The antibody covers a patch of a lipoyl-binding domain-containing protein where methionines and prolines form a greasy center, ringed by charged side chains and exposed backbone.

Target sequence: MHFHPKALKDVKGQIGAPMPGKVVDIKVKEGSRIEKGKQLCVLSAMKMETVVNSPMSGTIKKIYITRDMHLEGDDLILEIE

Starting antibody Fv: VH: EVQLLESGGGLVQPGGSLRLSCAASGFIFDDAIMMWVRQAPGKGLEWVSGINFELGDTVYADSVKGRFTISRDNSKNTLYLQMNSLRAEDTAVYYCAYYYIDIIIYTLENIWGQGTMVTVSS VL: DIQMTQSPSTLSASVGDRVTITCRASQSIRTSLAWYQQKPGKAPKLLIYKASTLQSGVPSRFSGSGSGTEFTLTISSLQPDDFATYYCQQIYDDVTFGQGTKVEIK

This is the structural model for those sequences.
């Protein structure tokens, strides 16, 4: 059984996976300043590469994923502050 | 709201070709995944092909690889399935489907067209 | 390919019955499973995704459970509108559907 924290709906800045997929690439680092629309990571979902874009501007507080990790929908990717 | 309308089905001989269209109305094409799913008469659902419009990445079921091509025309807001070297076992209703999760409001949009019938028969 | 096997293939039931449909995956798909309802001549309609999340507009008599390899769709009190064929679908790695379960009037 795999345990990974879920993004909480009512905690702003918690970004969850939109769908199940494997982490192919991580486009940001902790401490990075990012703007709305910045590519955060690439997932392989349904055998296709899918980009997760930031819905907000801010600074990357913490990253919870690593390359090749398999995520479910809503699994926490990172926090933006 | 997104609506999907398939067209281009019909009767074709084995070895022939058809191009299916899926016309979308409303806004759909940025980050969405679209796919083709078919259903042979009296049978279950079979996924055929998918496309991610942001990156243009495509994927095919093994049963159709090398024969079918999924594509899009940006100017017409339309998804296509080019079907070549058709076989009797390709006989099915073909649905296009739209899959999108908004990560701000965490809602899933899952929209299907009405389907278009393809019959491959001598 | 991850194979999805549904049971039963056909189920006869009366209005008011509790109906349970099972879906088994050939390997763990964690919670990456959806349930669809399909009526003759119509496109499939999404009922449940992420194994247990009810899609907006779907009646609360529908529920889903399970993780890993074993999943269940339950209709707590069958209604006339619920006679249909039900499909599970996984999207863990590739996309595959179960073969379907037809729910018929007894």
């Amino acid at each position: 059984m795999h345990f990974h924290p879920k993004a909480l709906k009512d905690v702003k800045g918690q970004i969850g996976a939109p769908m199940p997929g494997k982490v192919v690439d991580i486009k940001v680092k902790e401490g990075s300043r990012i703007e709305k629309g910045k590519q955060l990571c690439v997932l392989s979902a349904m055998k296709m590469e899918t980009v997760v874009n930031s819905p907000m501007s801010g600074t990357i507080k913490k990253i919870y994923i690593t390359r090749d990790m398999h995520l479910e929908g809503d699994d926490l990717i990172l926090e933006i502050e | 709201e997104v609506q999907l309308l398939e067209s281009g089905g019909g009767l074709v001989q084995p070895g022939g070709s058809l191009r299916l269209s899926c016309a979308a109305s409303g806004f759909i094409f940025d980050d969405a995944i679209m796919m083709w799913v078919r259903q042979a008469p009296g049978k279950g659902l079979e996924w055929v092909s998918g496309i991610n419009f942001e990156l243009g990445d495509t994927v095919y079921a093994d049963s159709v690889k090398g024969r079918f091509t999924i594509s899009r025309d940006n100017s017409k807001n339309t998804l296509y399935l080019q079907m070549n070297s058709l076989r009797a076992e390709d006989t099915a209703v073909y649905y296009c489907a739209y899959y999108y999760i908004d990560i701000i409001i965490y809602t899933l949009e899952n929209i299907w067209g009405q389907g278009t019938m393809v019959t491959v028969s001598s | 390919d991850i194979q999805m096997t549904q049971s039963p293939s056909t189920l006869s039931a009366s209005v008011g019955d509790r109906v349970t449909i099972t879906c088994r995956a050939s390997q763990s798909i964690r919670t990456s499973l959806a349930w669809y309802q399909q009526k003759p001549g119509k496109a499939p309609k999404l009922l449940i995704y992420k194994a247990s999340t009810l899609q907006s507009g779907v009646p609360s008599r529908f529920s889903g459970s399970g993780s890993g390899t074993e999943f269940t769709l339950t209709i707590s009190s069958l209604q006339p509108d619920d006679f249909a064929t039900y499909y599970c679908q996984q999207i863990y790695d590739d996309v595959t559907f179960g073969q379907g379960t037809k729910v018929e009037i007894k």

All structures and changes in binding here come from computation, not measurement. Residues are numbered sequentially along each chain, rather than by an antibody scheme. Each variant is compared with the parent sequence, meaning the best design so far.

## Heavy G50L and light I91F

Making heavy G50L and light I91F together is strongly disfavored by the calculation. In the parent, heavy G50 in CDR-H2 only grazes target M48, while light I91 in CDR-L3 rests against target P20 and M46. The variant cannot be placed reliably on the target. Extra bulk may crowd the center of the interface, but neither swap can be blamed alone.

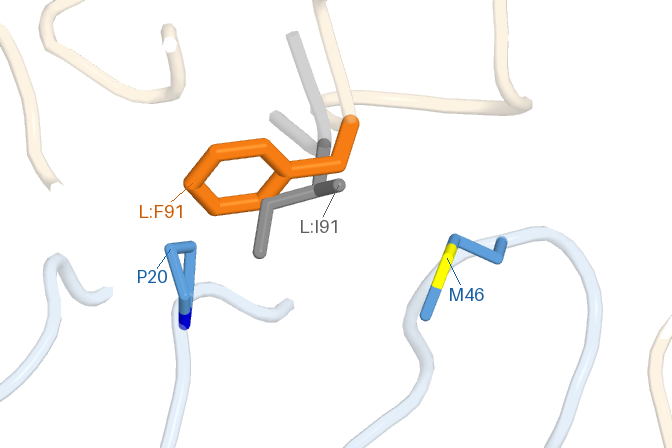
Light I91F beside target P20 and M46, with the old side chain in gray, the new one in orange and target residues in blue. The close-ups each come from a single predicted structure, whose polar contacts are dashed; the discussion ignores those that don't recur across predictions.

## Heavy D57E

Heavy D57E, in CDR-H2, is predicted to destabilize the complex. The aspartate touches target M48 and hydrogen-bonds to the backbone of target E49. Glutamate, one carbon longer, touches both residues but loses the bond and brings its negative charge near that of E49. Either effect could contribute.

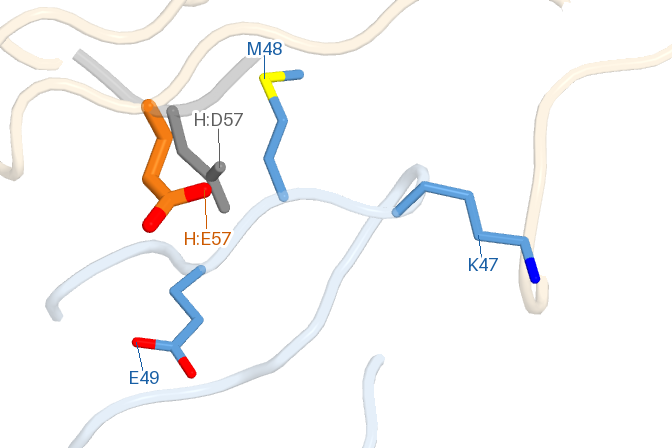
Heavy D57E with target K47, M48 and E49.

## Light S32I

The CDR-L1 swap light S32I is computed to be highly unfavorable. The small serine sits against target P20, and with isoleucine there is no trustworthy model of the complex. A larger, branched side chain probably does not fit here, even beside a nonpolar proline.

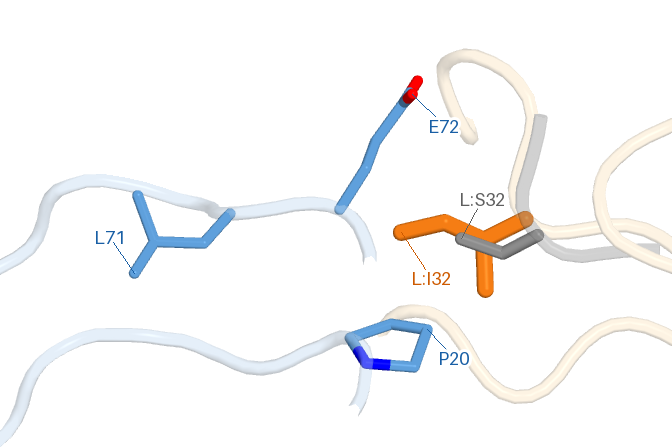
Light S32I with target P20, L71 and E72.

## Heavy D57H

Heavy D57H is expected to reduce affinity. Histidine lies against target E49 but gives up both the hydrogen bond to its backbone and the contact with target M48. Elsewhere, heavy I103 loses touch with target P55. Removing the negative charge is apparently not enough when the replacement misses the backbone bond.

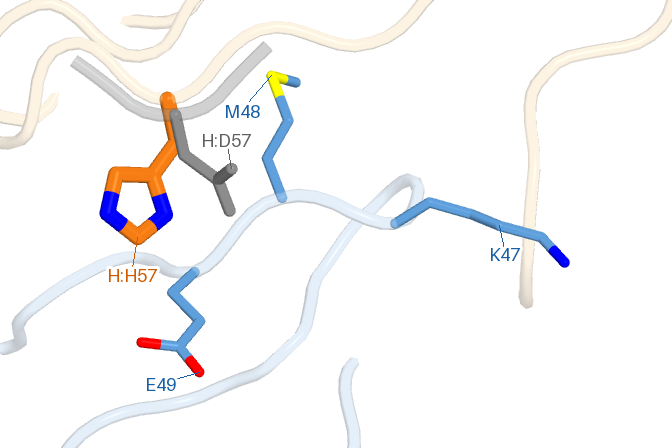
Heavy D57H near target K47, M48 and E49.

## Light D94N

In CDR-L3, light D94N is predicted to be neutral, so the parent sequence stays. Aspartate and asparagine both lean on target K47. The acid's charge seems to add little, perhaps because neighboring light D93 already makes the salt bridge to that lysine.

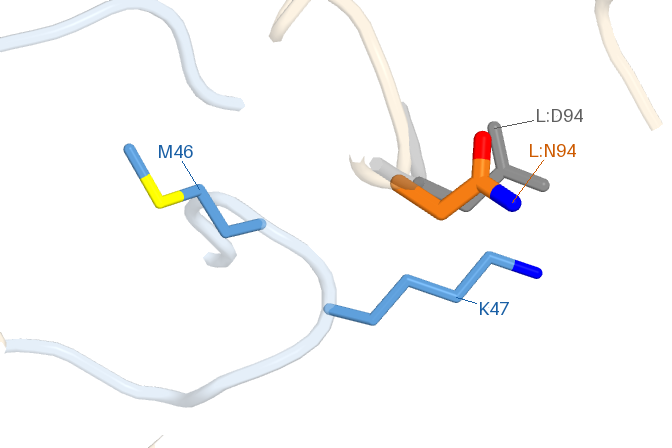
Light D94N with target M46 and K47.

## Light Y92Q

Light Y92Q, also in CDR-L3, is disfavored by the calculation. The tyrosine rests on target H70 and hydrogen-bonds to it through its own backbone, whereas glutamine merely brushes target P20. The salt bridge from light D93 to target K47 also goes, as does the bond from the light T31 backbone to target E72. The ring may help seat the surrounding loops.

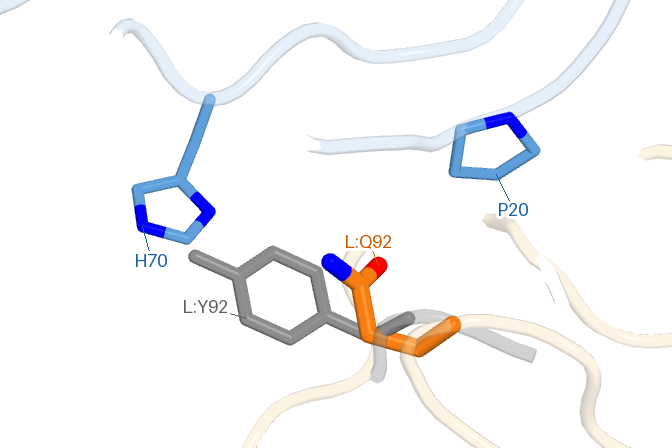
Light Y92Q with target P20 and H70.

## Light R30Y

Light R30Y, in CDR-L1, is predicted to be deleterious. Arginine suits this acidic corner of the target, forming salt bridges with E72 and D75, bonding to the H70 backbone and touching H2. Tyrosine lies against H70 and E72 but cannot pair with a charge. Heavy I33 and Y99 also lose contacts with target methionines, and new hydrogen bonds elsewhere do not seem to compensate.

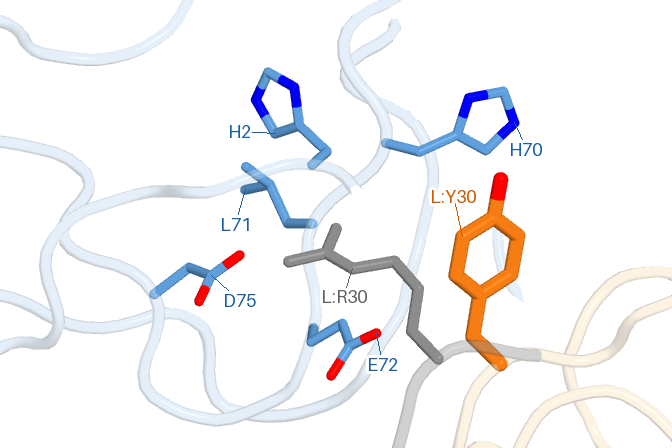
Light R30Y among target H2, H70, E72 and D75.

## Heavy Y106F and light Y92W

Together, heavy Y106F and light Y92W are predicted to stabilize the complex, and both enter the parent sequence. In CDR-H3, heavy Y106 touches target K9 and hydrogen-bonds to the backbone of target Q14. Phenylalanine, lacking the hydroxyl, trades that bond for a wider footing on target A7, L8, K9 and D74.

Light W92 keeps its backbone bond to target H70 and spreads its larger ring over target P20, H70, L71 and E72. Broader aromatic packing is a plausible reason for the gain, though the share belonging to each swap is unknown.

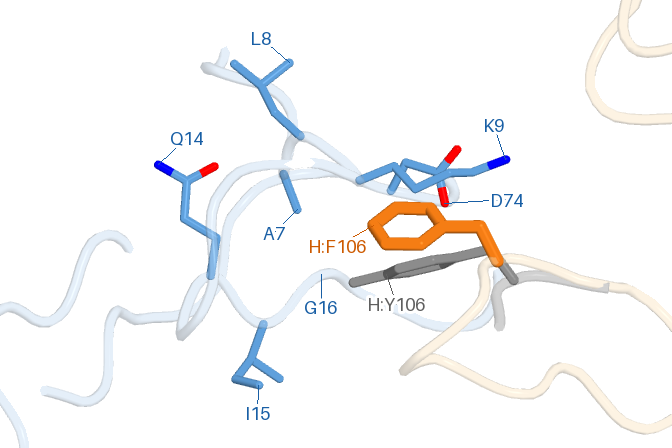
Heavy Y106F with target A7, L8, K9, Q14 and D74.

## Heavy D57S

Heavy D57S is favored by the calculation and is carried forward. Serine preserves the aspartate's contact with target M48 and its hydrogen bond to the target E49 backbone, and it also nestles against E49. Unlike glutamate or histidine, it is both short and able to make that bond. Doing so without a negative charge beside an acidic residue is its likely advantage.

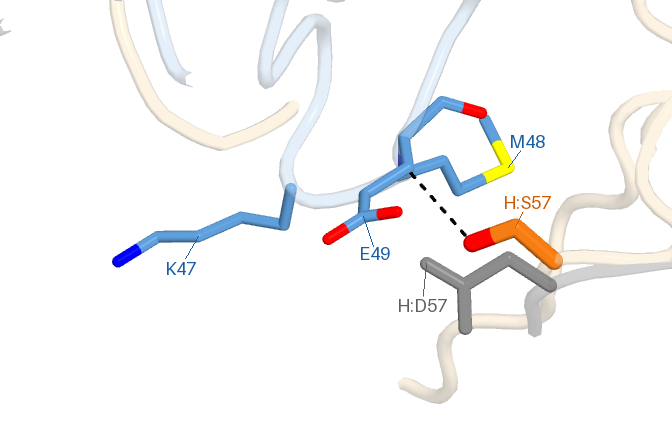
Heavy D57S beside target K47, M48 and E49.

## Light D94G

Light D94G leaves predicted affinity about the same and is not kept. The aspartate's contact with target K47 gives way to faint contact with M46 and K47. Since the whole side chain can go at no clear cost, it probably contributes little.

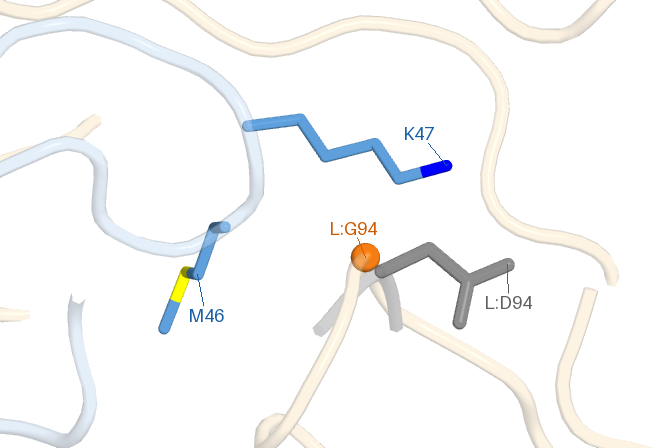
Light D94G near target M46 and K47.

## Light D94T

Light D94T is computed to be unfavorable. Threonine touches target K47 just as aspartate does, so the local contact offers no explanation. Nearby, however, light W92 loses its backbone bond to target H70. Threonine branches close to the main chain and may distort the loop in a way that asparagine and glycine do not.

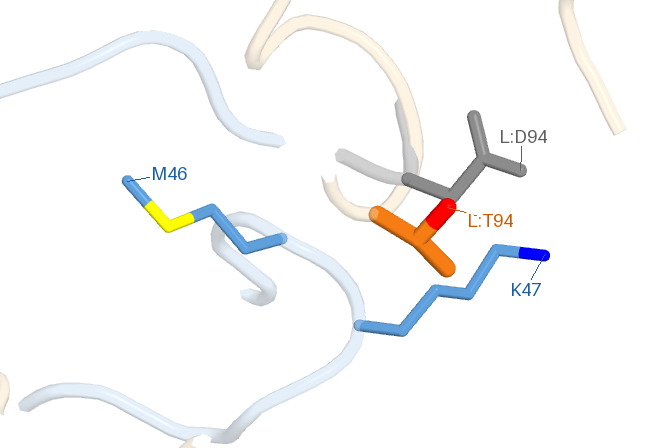
Light D94T beside target M46 and K47.

## Light W92S

Light W92S is expected to reduce affinity sharply. Of tryptophan's reach across target P20, H70, L71 and E72, only a glancing contact with P20 remains. The bond to H70 disappears, along with the light T31 backbone bond to E72, although some contacts form elsewhere. As with glutamine, a smaller polar residue seems unable to stand in for the ring.

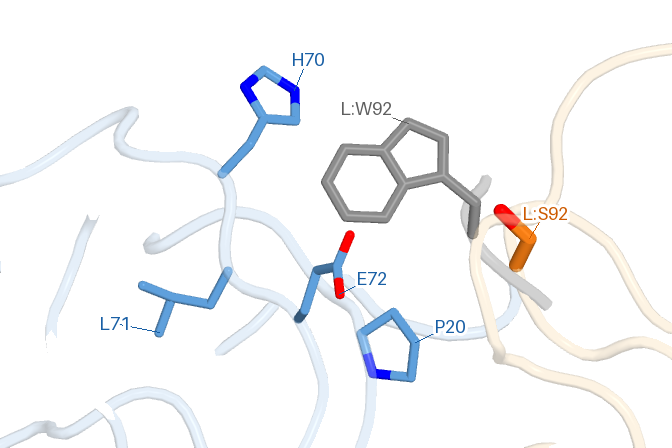
Light W92S with target P20, H70, L71 and E72.

## Heavy E54Q

The calculation is indifferent to heavy E54Q in CDR-H2, and glutamate stays. Both residues hydrogen-bond to target N53, and glutamine adds a contact with target V51 to no clear benefit. A charge appears unnecessary here.

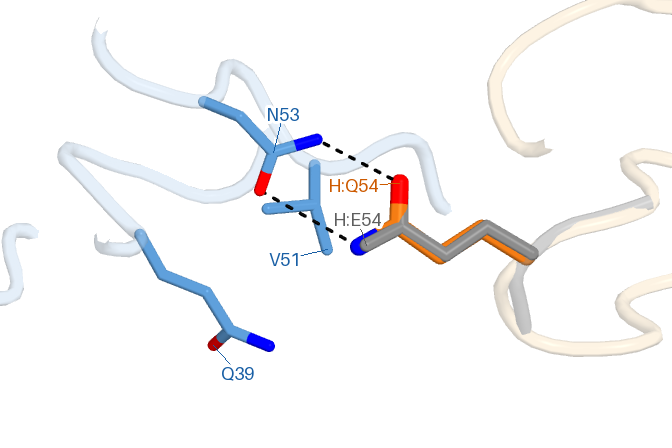
Heavy E54Q with target Q39, V51 and N53.

## Heavy I101T

Heavy I101T, in CDR-H3, is predicted to be beneficial and joins the parent sequence. Isoleucine simply rests against target P18. Threonine, similarly branched, holds that contact and adds a hydrogen bond to the P18 backbone. Its hydroxyl probably satisfies a carbonyl to which isoleucine offers no partner.

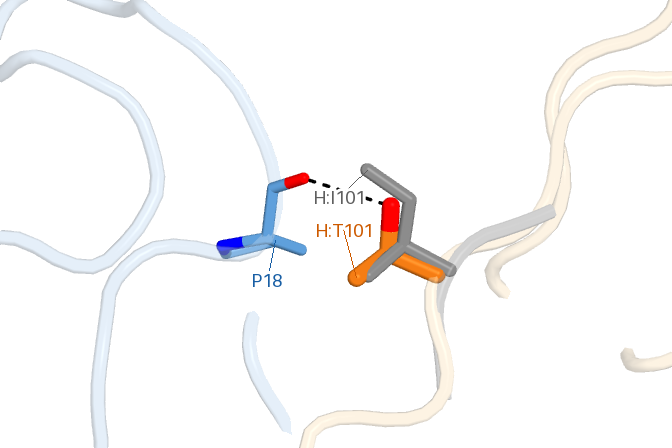
Heavy I101T beside target P18.

## Heavy S57L

Heavy S57L is predicted to destabilize the complex severely. Leucine still touches target E49, but its side chain cannot make serine's hydrogen bond to the backbone. Across the interface, light T31 loses its backbone bond to target E72. As with glutamate and histidine, a larger residue that misses the E49 backbone seems poorly suited to this spot.

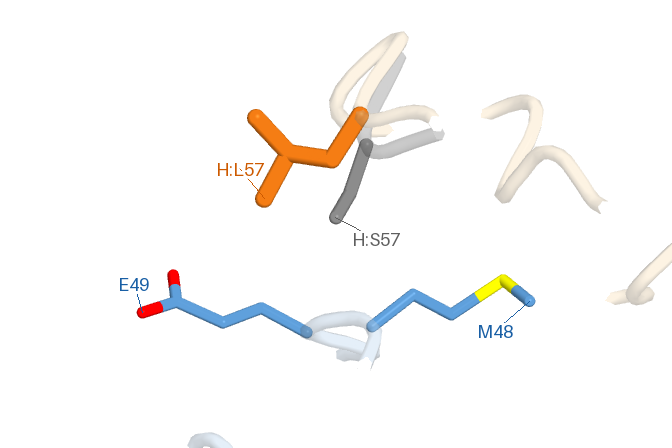
Heavy S57L with target M48 and E49.

## What this target wants

The best design carries heavy D57S, I101T and Y106F with light Y92W. It is strongly favored over the start by the calculation, and its interface is modelled with confidence.

Final sequence: VH: EVQLLESGGGLVQPGGSLRLSCAASGFIFDDAIMMWVRQAPGKGLEWVSGINFELGSTVYADSVKGRFTISRDNSKNTLYLQMNSLRAEDTAVYYCAYYYTDIIIFTLENIWGQGTMVTVSS VL: DIQMTQSPSTLSASVGDRVTITCRASQSIRTSLAWYQQKPGKAPKLLIYKASTLQSGVPSRFSGSGSGTEFTLTISSLQPDDFATYYCQQIWDDVTFGQGTKVEIK

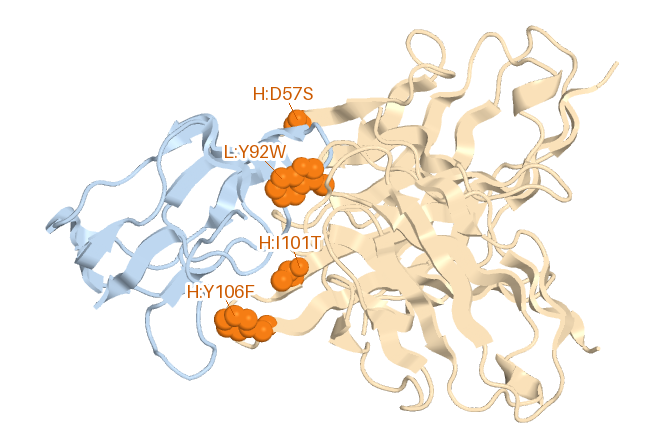
The whole final complex, with the target in pale blue, the binder in pale orange and side chains that differ from the start as orange spheres.

The predictions favor a nonpolar center, with heavy I33, M35, V59 and Y99 and light I91 and V95 covering target M19, P20, M46 and M48. Around it they favor aromatic rings: light 92 needs one over target H70, and the best design pairs tryptophan there with phenylalanine at heavy 106.

Where the target exposes backbone, short hydroxyl side chains do best in the calculation, with serine at heavy 57 for target E49 and threonine at heavy 101 for target P18. At the rim, the modelled charges are complementary: light R30 lies by target E72, light K50 pairs with target D74, and light D93 with target K47. Heavy 54 and light 94 can do without their charges.

The predictions argue against larger residues at heavy 57 or light 32, enlarging heavy 50 and light 91 together, threonine at light 94, tyrosine in place of light R30, and smaller polar residues at light 92.